Target, a MoaD/ThiS family protein from the TACK group: MPRVRFRFYLTAREVIGSKEVEVEPPGPTLGEALAALRERLGEKSRVVFDGDGSLKAHYTLIMDGEVIRLPRGLSREIPDGAVIDVLPPVGGG

Starting design, a 64-residue minibinder: MAILLLQKRNGKYRIYLYLEKDENGKNVFRVEQFDLTKKGAPEVVEVFDKMEDAFDDFEERLKQ

Here is the predicted structure of the unmutated complex.
Amino acid sequence: MPRVRFRFYLTAREVIGSKEVEVEPPGPTLGEALAALRERLGEKSRVVFDGDGSLKAHYTLIMDGEVIRLPRGLSREIPDGAVIDVLPPVGGG
Amino acid sequence: MAILLLQKRNGKYRIYLYLEKDENGKNVFRVEQFDLTKKGAPEVVEVFDKMEDAFDDFEERLKQ
Repeated sequence: MPRVRFRFYLTAREVIGSKEVEVEPPGPTLGEALAALRERLGEKSRVVFDGDGSLKAHYTLIMDGEVIRLPRGLSREIPDGAVIDVLPPVGGG
Repeated sequence: MAILLLQKRNGKYRIYLYLEKDENGKNVFRVEQFDLTKKGAPEVVEVFDKMEDAFDDFEERLKQ
């Protein structure tokens, strides 16, 4: 079971009340880590997730300095101790 | 190639945060500050290895 740390920025950080949330999903995939995150956040999950449980469109996930594309990346296996940055949509000008 | 991650305006300044590869192929986070009253290159460029450090710099520039 990997320990996965999600880091939040801007409005999501404020709503969640923490820079980082750690989860231990039941399996090794990003999809499982995101599901564990959604459950951990409870009511606050709506800042990052839509009602159907998917990550809101236009959010960006970064691991090891690389963007993870969804939905393809949901099956990607995440190493123990991974840090995933959750970035809100690029701000308008 | 560079990927724009965040941008915000603070008065006459506009701040960008990019993800890019450096000359050695290493993934880095680049913060640029432009003075919108001037033409040309950014007046400030900072490079960070970690997203959180780049974001801290980005956020400080929004408070200036």

The site combines hydrophobic target side chains (Y9, L10, I62, L87, V90), accessible backbone around G65, and charged residues such as R7, R13 and D85. From the binder's sheet, L4, L6 and Q7 follow target P88 to G91, L5 and F29 meet target I62, and L19 and N27 lie against target G65. From its helix, M51 covers target Y9, D85 and L87, E52 pairs with target R7 and K19, and F55 rests on target Y9, L10 and R13. All structures and binding effects here are computed, not measured, and may be mistaken.

Round 1 tries L6V/R14E/L19F/F55N, and the predicted effect is to reduce binding sharply. The variant cannot be placed reliably on the target. F55N removes the ring from target Y9, L10 and R13, while L19F adds bulk against target G65. Either could hurt, but the mutations cannot be separated. The start remains the running best.

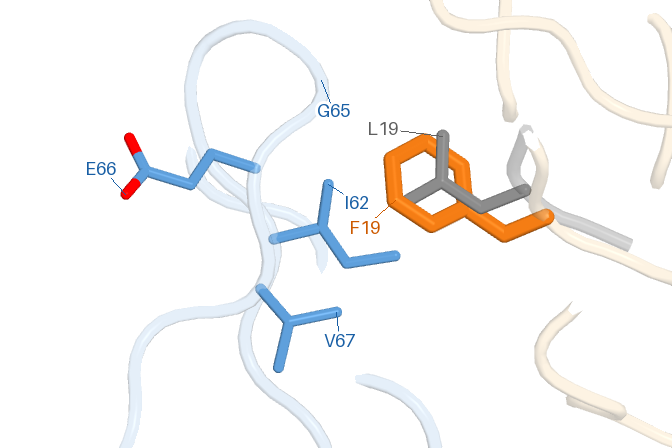
L19F beside target I62, G65, E66 and V67, with the old side chain gray, the new one orange and target residues blue. Only one of the repeated predictions is pictured each time, with dashes for its possible hydrogen bonds; only those that persist from model to model count as bonds in the text.

Round 2, L19Q/N27V/E52Q/F55W, gives a large loss of predicted affinity. No dependable complex emerges, so only the old contacts offer clues. Valine has no side-chain group to hydrogen bond with the target's D64 backbone, and Q52 lacks the charge for salt bridges. Tryptophan keeps binder position 55 aromatic, but in this company it cannot be judged.

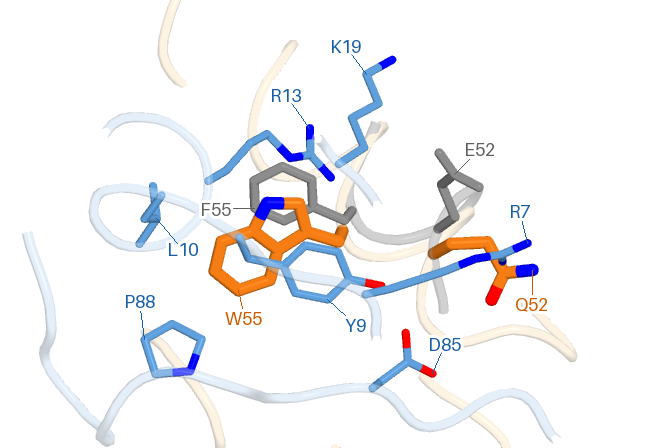
F55W and E52Q among target R7, Y9, L10, R13 and K19.

Round 3 evaluates L19V/F55L, which is modelled to bind far more weakly than the running best. Its placement is again uncertain. Both mutations keep hydrophobic character while shrinking the side chain, which suggests that greasiness alone is insufficient: reach or shape probably matters in at least one of these positions.

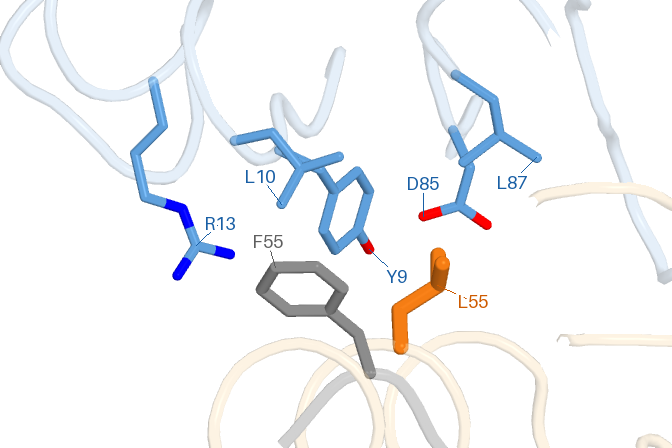
F55L near target Y9, L10, R13, D85 and L87.

Round 4 makes M1H/F55Y, and one would expect this variant to bind more tightly than the running best. Binder Y55 keeps the ring's contacts with target Y9, L10 and R13 and adds a hydrogen bond to the L10 backbone, something its hydroxyl makes possible. Binder residue 1 has no lasting contact before or after, so tyrosine is the likelier contributor. Elsewhere, binder L6 gains target Y9 and L87, while some contacts lapse, including binder Q7's bond to target G91. Both mutations are carried forward.

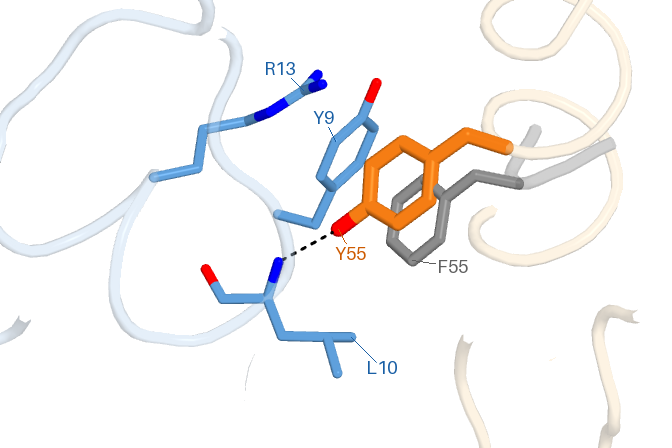
F55Y against target Y9, L10 and R13.

In round 5, I3M/M51E/Y55E/E59D looks like a far worse binder than the running best in the prediction. There is no trustworthy bound structure. Binder M51 and Y55 both normally lie against target Y9, and glutamates there would replace nonpolar surface with charges that are costly to remove from water. That is a plausible cause, and the variant is dropped.

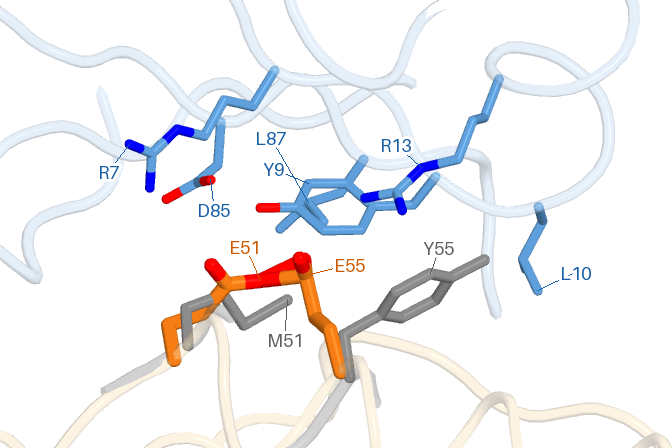
M51E and Y55E laid onto the earlier design's pose, near target R7, Y9, L10, R13, D85 and L87.

Round 6 tries Y18F/E52S, whose computed effect is to reduce binding relative to the running best. Binder E52's salt bridge to target R7 disappears, and the short, neutral serine finds no stable partner. Binder residue 18 makes no steady target contact in either form. The lost charge pair is the visible explanation, although an indirect effect of Y18F is possible. The pair is not kept.

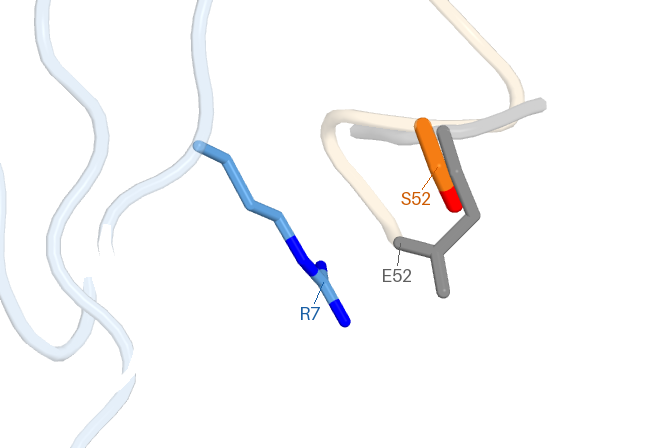
E52S next to target R7.

Round 7, L6M/Q7L/E52S/E59D, gives a gain in predicted affinity. Binder M6 retains target Y9 and L10 but lets go of L87 and P88. Binder L7 trades a hydrogen bond to the target's V90 backbone for contact with G93, and S52 only grazes target R7 and Y9. Meanwhile, binder N27 gains packing and a backbone hydrogen bond at target G65, and binder F29 settles against target I62. Perhaps the sheet seats better, offsetting the missing salt bridge. All four mutations carry forward, including E52S, which was part of the losing pair in round 6.

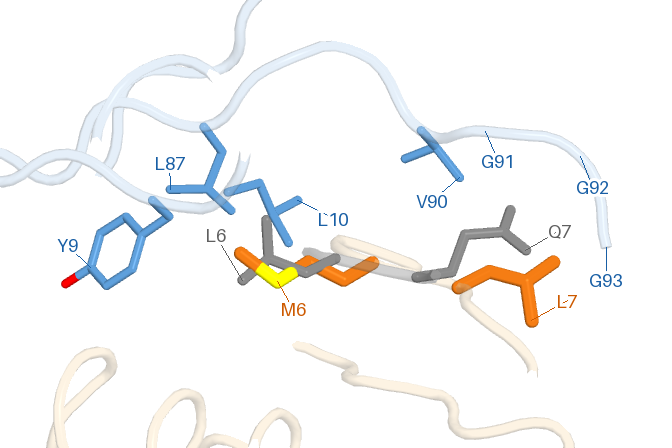
L6M and Q7L along target Y9, L10, L87 and V90 to G93.

Round 8 evaluates M6L/M51F, predicted to bind far more weakly than the running best. Binder F51 reaches the same target residues as methionine (Y9, D85, L87), but L6 now only brushes target L10 and V90, and Y55 loses both target R13 and its bond to the L10 backbone. Since leucine served at position 6 earlier, the rigid ring at 51 is the stronger suspect, possibly shifting how the helix sits.

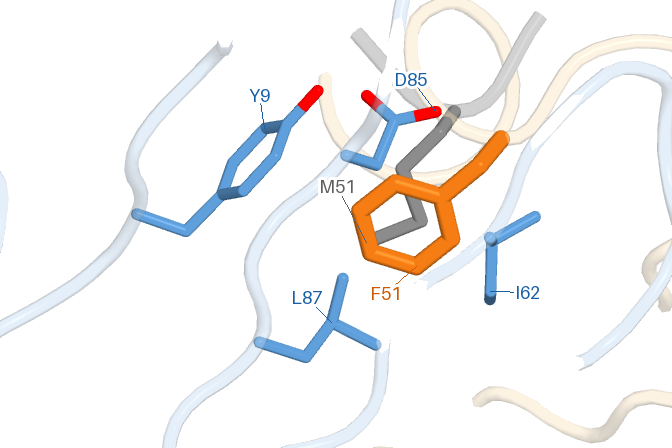
M51F among target Y9, I62, D85 and L87.

Round 9 makes L17I/K21P, which one would expect to bind more tightly than the running best. Neither binder position has a persistent target contact, before or after. The visible change is at binder S52, which now hydrogen bonds to target R7 and, through its own backbone, to target Y9. Changes in the second strand may adjust the fold, but direct contacts do not explain the result. This becomes the running best.

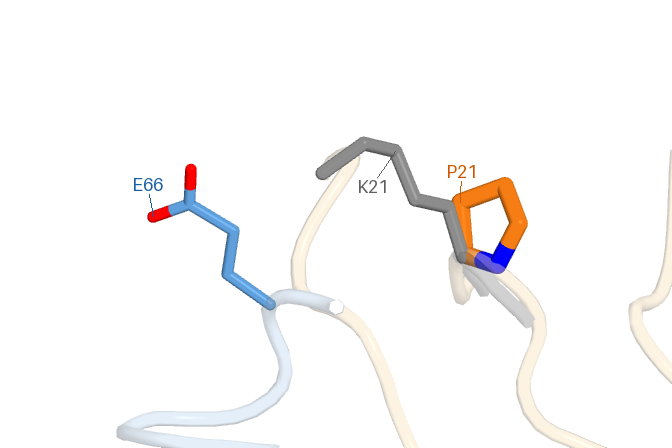
K21P near target E66.

In round 10, Y18F/N24K looks like neither a better nor a worse binder in the model. Both positions stay clear of steady target contact. Binder Y55 loses its hydrogen bond to the target's L10 backbone at no evident cost, which cautions against crediting round 4 entirely to that bond. The running best is unchanged.

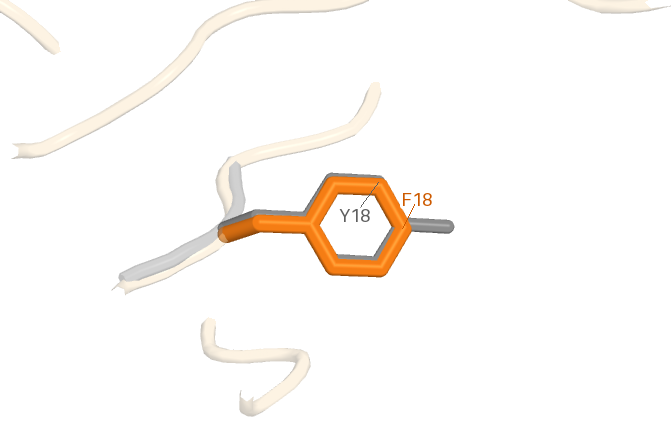
Y18F, with no target residue close enough to draw.

Round 11 tries F29Q/Y55E, and the predicted effect is a steep drop in binding. The model finds no convincing arrangement for the complex. The mutations remove aromatic rings from separate parts of the site, one over target I62 and one over target Y9, L10 and R13. Polar replacements probably cover those surfaces poorly, though their individual costs are unknown.

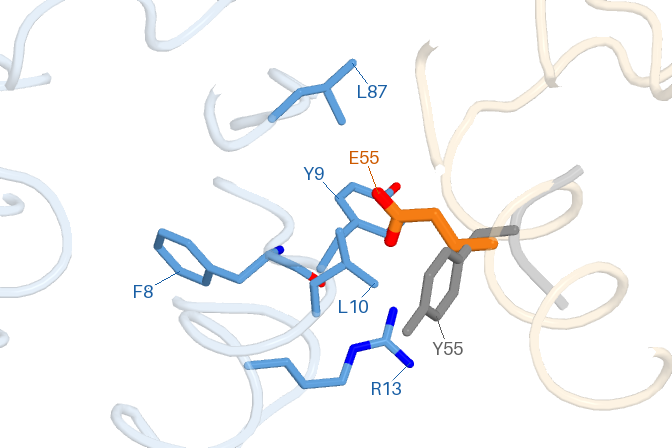
Y55E laid onto the earlier design's pose, near target F8, Y9, L10, R13 and L87.

Round 12, L5Y/L19E, gives a large loss of predicted affinity. Placement becomes unreliable even though binder Y55 is intact. Binder L5 normally fits against target I62 and L87, where tyrosine may be too large. Glutamate at binder position 19 would face target G65, which offers no compensating positive charge. The sheet apparently matters alongside the helix.

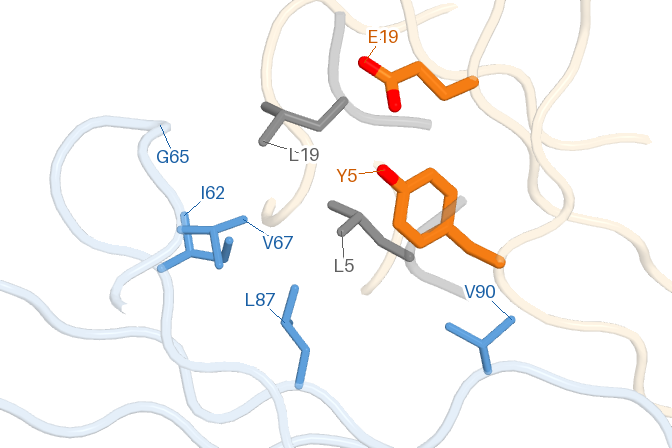
L5Y and L19E facing target I62, G65, V67, L87 and V90.

Round 13 evaluates M6F/K8R/Y16F/V44I, computed to bind more weakly than the running best. Binder F6 keeps target Y9 and L10 and adds L87 and P88. Binder R8 merely skims target L10 and G91, and positions 16 and 44 have no regular target partner. The contacts do not explain the loss, but they show that touching more of the target need not improve a design.

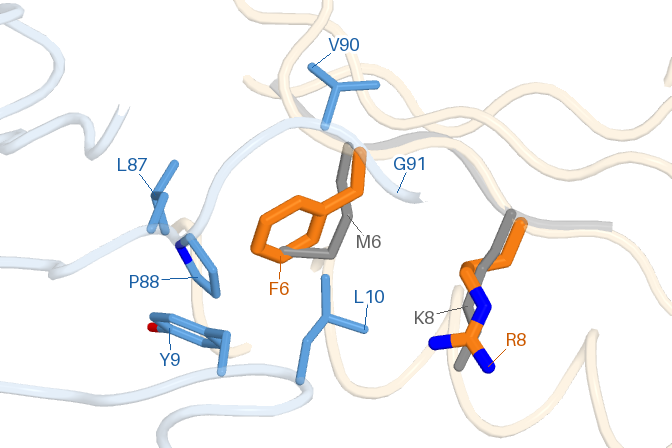
M6F and K8R near target Y9, L10, L87, P88, V90 and G91.

Round 14 makes H1D/M6F/P21K/F58M, and one would expect much weaker binding than with the running best. Binder F6 makes the same contacts as in round 13, and position 58 loses its faint touch on target L10. Reverting P21 coincides with loss of binder S52's backbone bond to target Y9, which appeared in round 9. That fits an indirect role for the proline without proving one. None of these mutations is kept.

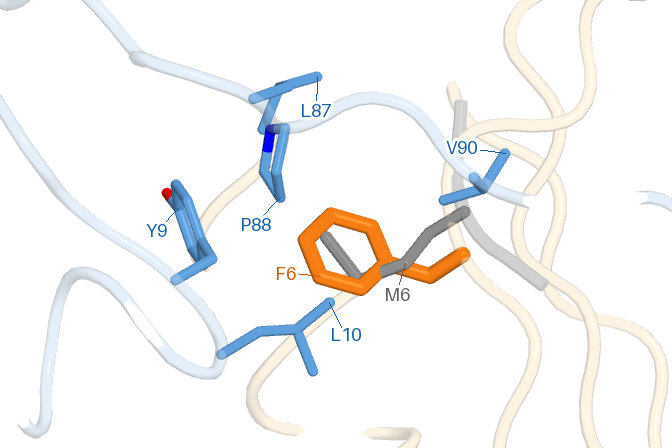
M6F against target Y9, L10, L87, P88 and V90.

In round 15, I3V/L19P/M51L/Y55K looks, by prediction, like a far worse binder than the running best. No credible docking remains. Proline at binder position 19 removes a backbone NH and may distort a stretch of strand that meets target G65. Lysine at 55 gives up the ring and brings positive charge near target R13. Either could account for the loss.

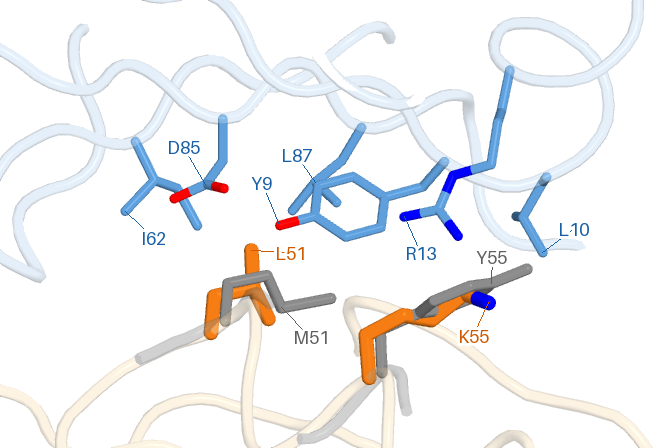
M51L and Y55K among target Y9, L10, R13, I62, D85 and L87.

Round 16, N10K/K50S, leaves predicted affinity about level. Both are binder loop positions without sustained target contact in either form. Binder S52's hydrogen bond to target R7 disappears, suggesting that it contributes little. The running best stays.

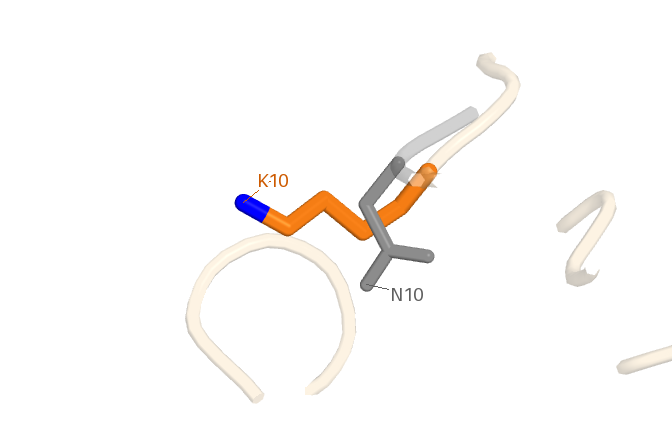
N10K, with no target residue near enough to show.

The overall best is the round 9 design, which carries M1H/L6M/Q7L/L17I/K21P/E52S/F55Y/E59D and is predicted to bind far better than the start: HAILLMLKRNGKYRIYIYLEPDENGKNVFRVEQFDLTKKGAPEVVEVFDKMSDAYDDFDERLKQ

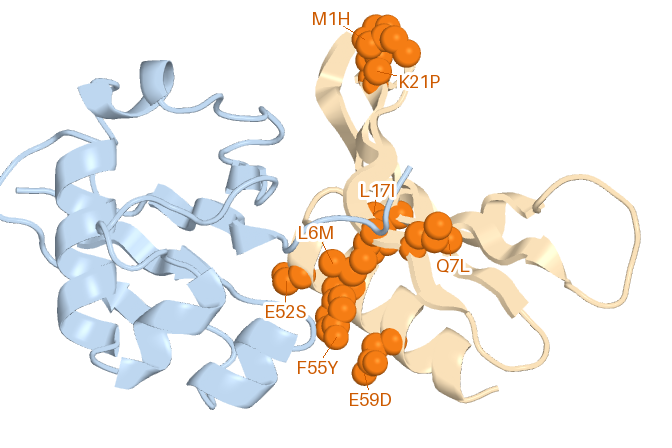
The final complex, target pale blue and binder pale orange, with side chains that differ from the start as orange spheres.

For this target, the predictions favor a well-fitted hydrophobic face shared between helix and sheet. On the helix, they favor tyrosine at binder position 55, lying across target Y9, L10 and R13, and flexible methionine at 51 over target Y9, D85 and L87. Position 52 suits a polar residue near target R7, and serine can stand in for the salt-bridging glutamate in a suitable background.

On the sheet, they favor binder L4 against target V90, L5 against target I62 and L87, M6 against target Y9 and L10, F29 against target I62, and L19 and N27 at target G65, with asparagine bonding to the backbone. Binder I17 and P21 help as a pair, apparently indirectly.

The predictions argue against losing the ring at binder position 55, putting charged or strongly polar side chains at 19, 29 or 51, introducing aromatics at 5, 6 or 51, and placing proline at 19. Each of those warnings comes from mutations made in combination, so treat it as a likely preference that has not been isolated.